# Substitutions in a minibinder against an Actinomycetota ATPase domain

The binder covered a surface formed by an acid-rich helix, a largely hydrophobic helix and the loop leading into the latter. This surface belonged to a histidine kinase/HSP90-like ATPase domain-containing protein from Actinomycetota, and the 69-residue minibinder lay against it with two helices.

Target sequence: MKDNGEVIRLRVPAEQFSRQLIRLAVYLVASRMDFNLAQLEDLRIAIDEASNYAVVHSAERSNLEVEIQPGKEYLEIVVTSRLAENGEARSVVPESFSRMIMESVVDAVDLEREESTCRISLRKRRDE

Starting binder: MTVAEKLKKEQRKKMEKMEKEFKKLKKKAKKAGKGKKSLRGHVKALYEFSRGVQAIADELEELDEAAAQ

All structures and binding effects were computed, and experiments might show otherwise. Each variant was compared with its parent, the best design up to that point, and substitutions were carried forward only where stated. Residues belong to the binder unless identified as the target's.

## 1. K9A/E19L/Q54S

K9A/E19L/Q54S was predicted to be severely damaging, and the variant could not be placed reliably on the target. In the parent, Glu19 hydrogen-bonded to target Ser96, and Gln54 to the target loop from Arg90 to Val92, while Lys9 had no steady partner. Leucine's side chain cannot hydrogen-bond and serine has a shorter reach, so lost polar anchoring may have contributed.

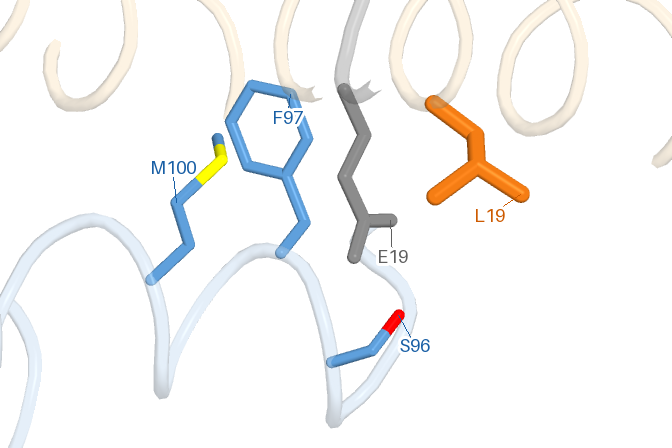
E19L overlaid on the parent's pose, with the old side chain gray, the new one orange and target Ser96, Phe97 and Met100 blue. Here and below, any dashes link polar atoms that lie close in one sampled model; a bond that most other predictions lack is treated as absent in the text.

## 2. L46M/Q54S

The calculation strongly disfavored L46M/Q54S and found no dependable binding arrangement. Leu46, on the second helix, had rested against target Phe97. Methionine preserved its hydrophobic character, whereas serine shortened the side chain that had bonded to the target loop, but their effects could not be separated.

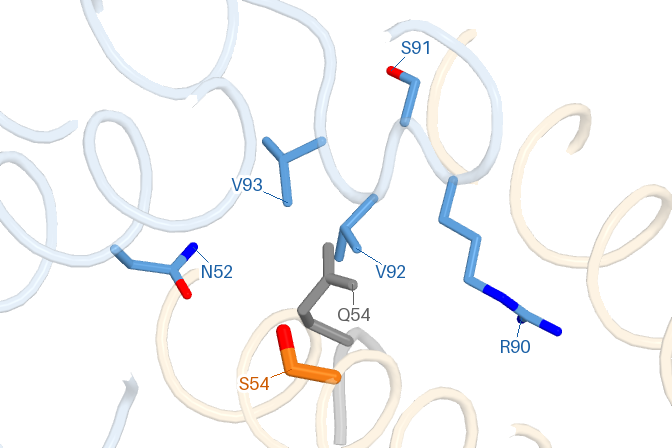
Q54S beside target Asn52 and loop residues Arg90 to Val93.

## 3. R12K/M18D/E61Q

The predicted effect of R12K/M18D/E61Q was strongly negative. Lys12 kept arginine's contact with target Pro94 and added target Val92, while Gln61 lost a glancing contact with target Arg90. Asp18, like methionine, only grazed target Phe97. These small shifts did not explain the loss, though aspartate's charge and poor helix propensity may have mattered.

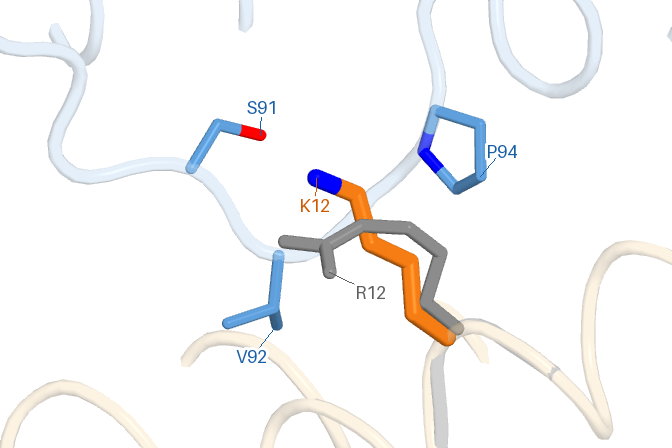
R12K with target Ser91, Val92 and Pro94.

## 4. M15V/K44R

With M15V/K44R, the design was far less likely to bind, by the model, and its position was uncertain. Met15 had nestled against target Val93, Pro94 and Phe97, and Lys44 had formed a salt bridge with target Glu41. Arginine retained the charge in a bulkier form, while short, branched valine may have underfilled the hydrophobic patch.

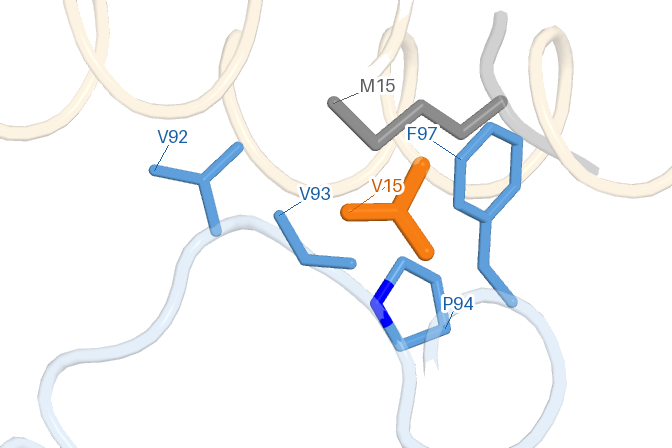
M15V overlaid on the parent's pose, with target Val92, Val93, Pro94 and Phe97.

## 5. E19R/Q54E

E19R/Q54E was predicted to diminish binding sharply, and no convincing complex emerged. E19R reversed the charge of the residue bonded to target Ser96. Q54E removed an amide able to donate hydrogen bonds to the target loop backbone and introduced a charge there. Either could have upset the fit.

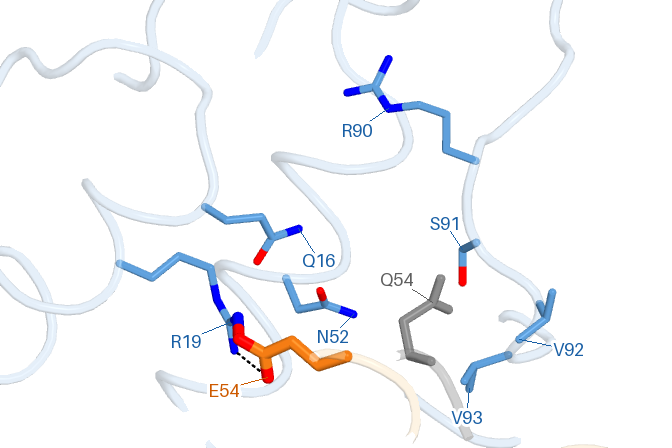
Q54E among target Arg19, Asn52, Arg90, Ser91 and Val92.

## 6. E19S/R40N/L46I

E19S/R40N/L46I was heavily disfavored by the calculation, which left the binder's placement unresolved. Serine probably could not span target Ser96, Phe97 and Met100 as Glu19 had, and neutral asparagine could not replace the salt bridge from Arg40 to target Asp42. Isoleucine also altered the shape presented to target Phe97.

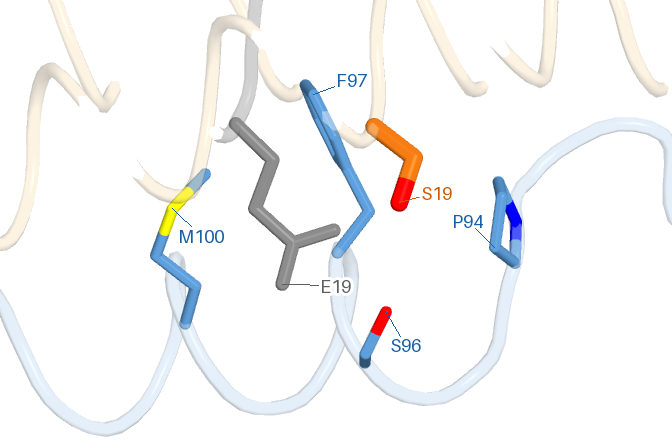
E19S overlaid on the parent's pose, near target Pro94, Ser96, Phe97 and Met100.

## 7. K26E/L46M/D64E

K26E/L46M/D64E was predicted to be tolerated, ranking about level with the parent, which was retained. Met46 reached beyond target Phe97 to target Met100 and Ile101, Glu26 brushed target Ser104, and position 64 stayed off the interface. Gln54 lost its hydrogen bond to the backbone of target Arg90. Broader packing thus came with no evident net gain.

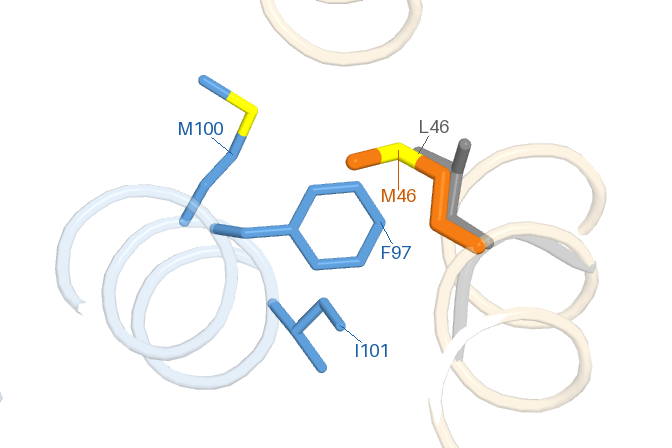
L46M against target Phe97, Met100 and Ile101.

## 8. R12I/R51Q

R12I/R51Q had a large negative predicted effect and yielded no trustworthy pose. Arg12 had lain against target Pro94. Arg51, although near the like charge of target Arg19, had formed a salt bridge with target Glu49 and a hydrogen bond with target Asn52. Any relief of repulsion was apparently outweighed by the cost of replacing both arginines.

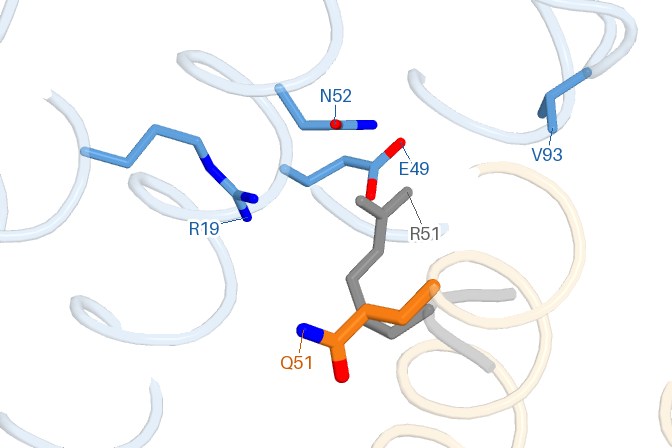
R51Q with target Arg19, Glu49, Asn52 and Val93.

## 9. H42S/V53P

H42S/V53P was predicted to be damaging. Position 42 had no stable target contact in either form, but Pro53 only skimmed target Val92, where valine had packed. Tyr47 also lost contact with target Ile101, and Gln54 loosened its hold on the target loop. Proline lacks a backbone amide hydrogen and may have distorted the second helix.

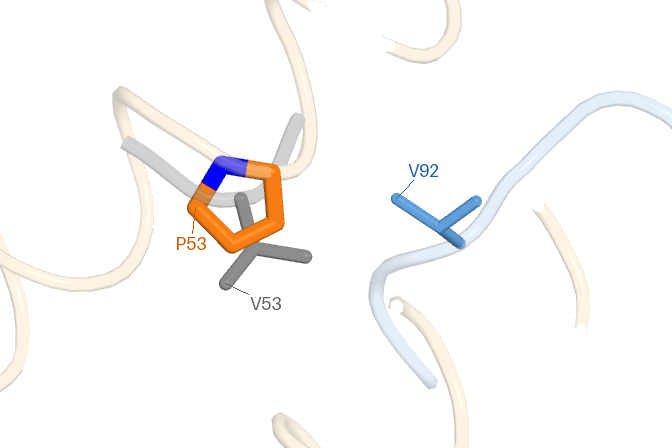
V53P next to target Val92.

## 10. E16L/L46M/L63E

E16L/L46M/L63E was predicted to boost binding, and this variant became the parent. Leu16 packed against target Pro94, which glutamate had not steadily engaged. Met46 again spanned target Phe97, Met100 and Ile101, while position 63 remained off the interface. Since L46M had accompanied no gain in variants 2 and 7, nonpolar cover for the proline ring was a plausible explanation, although it was not isolated.

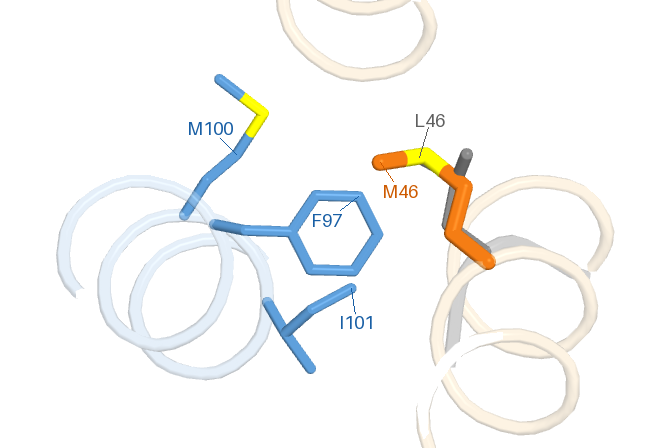
L46M facing target Phe97, Met100 and Ile101.

## 11. M15W/K23L/Q54F

By the model, M15W/K23L/Q54F was much less likely to bind, and it could not be positioned with confidence. In the new parent, Met15 fitted against target Val92, Val93, Pro94 and Phe97, Gln54 lay on target Val56 and Val92, and Lys23 had no lasting contact. Aromatic rings at both 15 and 54 may have crowded the target loop.

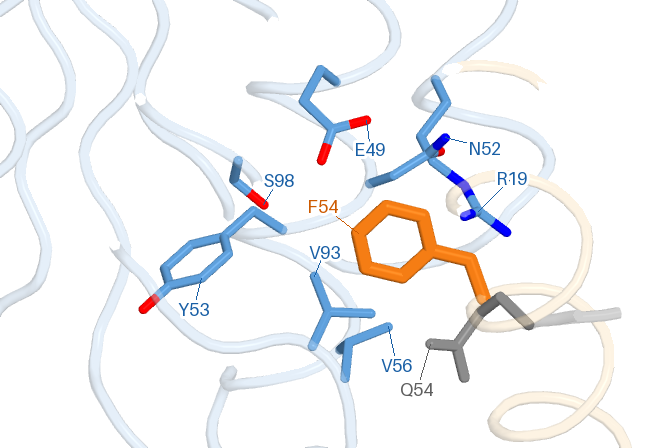
Q54F among target Asn52, Tyr53, Val56 and Val93.

## 12. K8E/R12K/Y47N

K8E/R12K/Y47N was predicted to be highly damaging, leaving no reliable complex to inspect. Lys8 had touched target Val92, and Arg12 had hydrogen-bonded to the backbone of target Ser91. Tyr47 had bridged the target helices, packing against their Ile45 and Ile101 while hydrogen-bonding to target Asp48. Asparagine was probably too small for that role, though all three substitutions could have contributed.

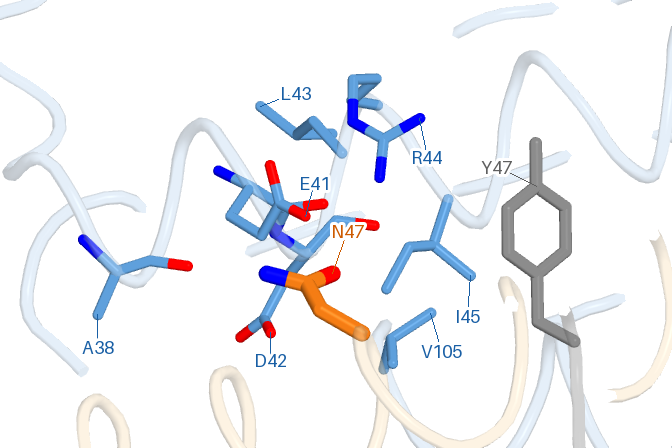
Y47N overlaid on the parent's pose, with target Glu41, Asp42, Arg44 and Ile45.

## 13. M46L/Q54S

The calculation favored M46L/Q54S, and both substitutions were carried forward. The restored Leu46 kept target Phe97 but gave up target Met100 and Ile101. Ser54 only grazed target Val92 and Val93, whereas glutamine had packed against target Val56 and Val92. This reduced contact did not explain the gain. The contrast with variants 1 and 2 suggested that the effect of Ser54 depended on the surrounding sequence.

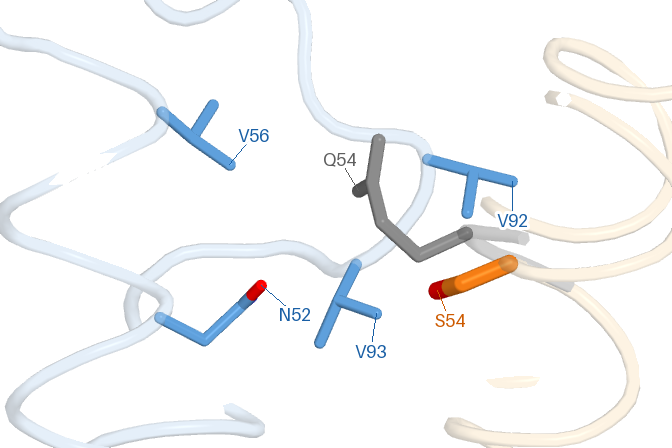
Q54S with target Asn52, Val56, Val92 and Val93.

## 14. R12T/L46I

R12T/L46I was predicted to diminish binding. Thr12 stayed against target Pro94, but its hydrogen bond went to the backbone of target Val92 instead of target Ser91, and packing against that valine was lost. Ile46 added target Ile101, while Arg51 lost its salt bridge to target Glu49. Both new residues are β-branched and may have suited the helices less well.

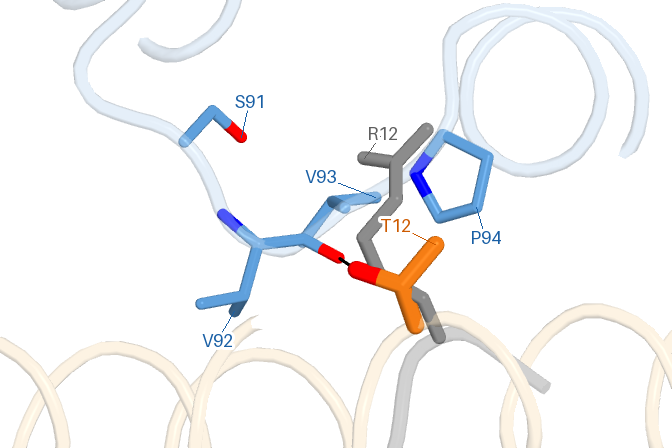
R12T along target Ser91, Val92, Val93 and Pro94.

## 15. L7F/K26Q/K34L

The predicted effect of L7F/K26Q/K34L was positive, making this variant the parent. Gln26 hydrogen-bonded to target Ser104, which lysine had scarcely reached, and Val43 gained contact with target Val105. Neither position 7 nor loop position 34 steadily touched the target, before or after. The new hydrogen bond may have helped, but it was not tested alone. The gain came despite losing the links from Lys8 to target Arg90 and from Arg51 to target Glu49, suggesting that neither was essential.

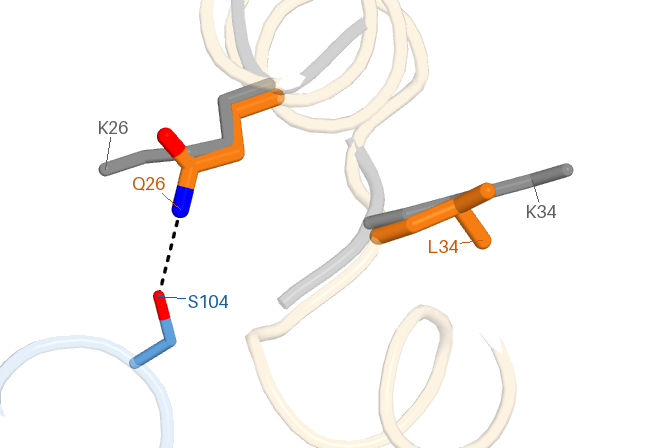
K26Q and K34L, shown with target Ser104.

## 16. K8M/K44R/S54F

K8M/K44R/S54F was disfavored by the calculation. Met8 preserved the contact with target Val92. Arg44 kept the salt bridge to target Glu41 and remained near the target's own Arg44, but lost lysine's packing against target Ile45. Phe54 spread across target Asn52, Val56 and Val93. The lost packing or the added bulk may have been costly, but the contacts did not settle the cause.

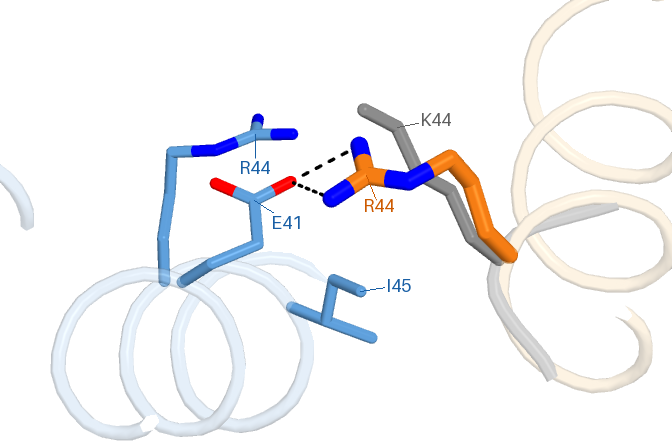
K44R beside target Glu41, Arg44 and Ile45.

## 17. A45G/V53A

For A45G/V53A the predicted effect was roughly neutral, and the parent was kept. Position 45 remained without a target partner. Ala53 made only marginal contact with target Val92, which lost Met15 but gained Gln11 as a neighbor. Valine's bulk therefore seemed dispensable, consistent with backbone distortion having mattered in variant 9.

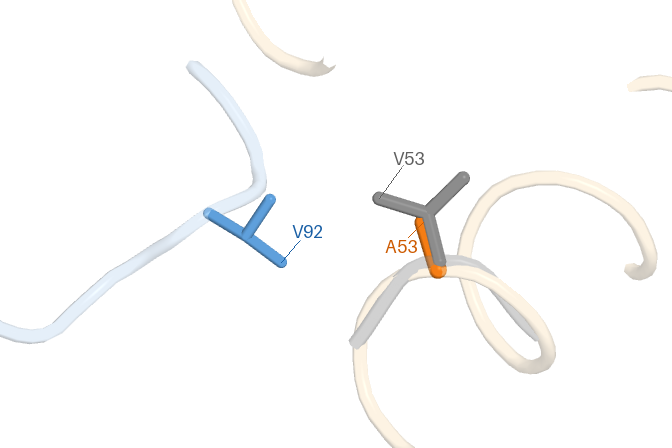
V53A beside target Val92.

## 18. M15N/K44N

M15N/K44N was predicted to diminish binding greatly. Asn15 retained target Pro94 and Phe97 but no longer reached target Val92 or Val93. Asn44 lost the salt bridge to target Glu41 and only brushed target Ile45. A polar amide on the hydrophobic patch and a missing charge pair were both plausible causes.

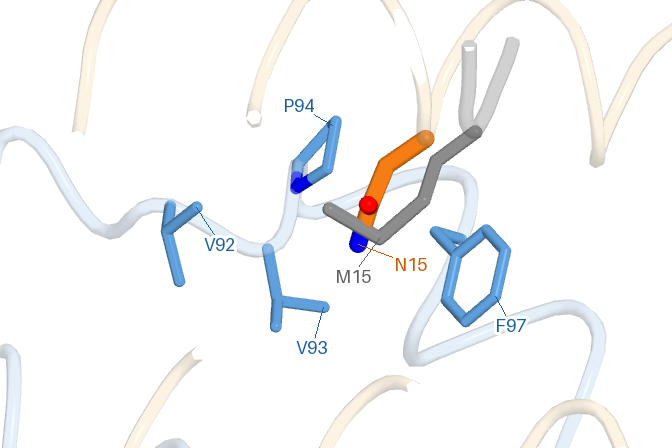
M15N against target Val92, Val93, Pro94 and Phe97.

## 19. Y47E/S50N/S54L

Y47E/S50N/S54L was strongly disfavored by the calculation. Glu47 kept contact with target Ile101 but lost tyrosine's packing against target Ile45 and its hydrogen bond to target Asp48. It also placed negative charge beside target Asp48 and Glu49. These changes probably outweighed any benefit from Asn50 hydrogen-bonding to target Glu49 or Leu54 lying against target Val56, Val92 and Val93.

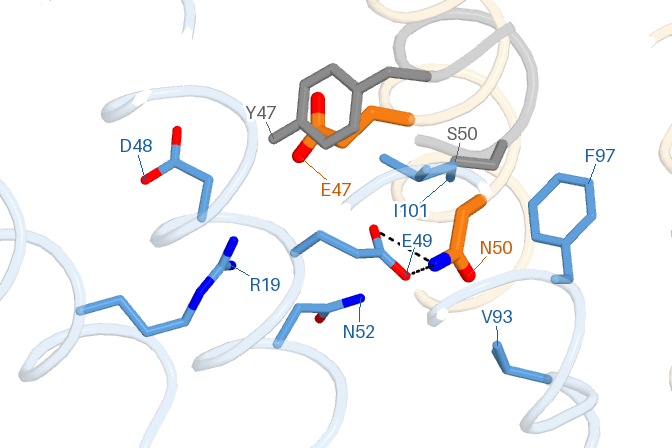
Y47E and S50N with target Asp48, Glu49, Val93, Phe97 and Ile101.

## Final design and target preferences

Variant 15 was the best design overall. It differed from the start by L7F/E16L/K26Q/K34L/Q54S/L63E, ranked far above it in the predictions and had a confidently modelled interface.

Final binder: MTVAEKFKKEQRKKMLKMEKEFKKLQKKAKKAGLGKKSLRGHVKALYEFSRGVSAIADELEEEDEAAAQ

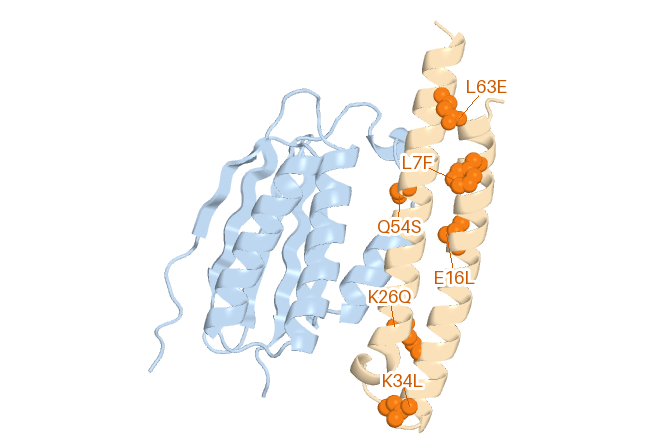
The final complex, with the target pale blue, the binder pale orange and side chains that differ from the start as orange spheres.

Because every variant combined substitutions, the preferences at single positions remained inferences. Over the target's loop and hydrophobic helix, the predictions favored nonpolar side chains of suitable reach: flexible Met15 across target Val92 to Pro94 and Phe97, Leu16 on target Pro94, and Leu46 on target Phe97. Phe22 and Val43, which were never varied, extended this cover. Hydrogen bonds bordered it, from Arg12 to the backbone of target Ser91, Glu19 to target Ser96, Gln26 to target Ser104, and the unvaried Lys36 to the backbone of target Glu103 and Val106.

Along the acidic helix, the favored designs kept positive Arg40 and Lys44 opposite target Asp42 and Glu41, with Arg51 bonded to target Asn52. Tyr47 supplied both a ring for target Ile45 and Ile101 and a hydroxyl for target Asp48. Small residues were acceptable at 53 and, in a suitable background, at 54.

The predictions argued against replacing Arg12, Met15, Glu19, Lys44 or Tyr47, and against negative charge facing target Asp48 and Glu49, proline at 53 or phenylalanine at 54. Additional contacts alone were a poor guide to predicted binding.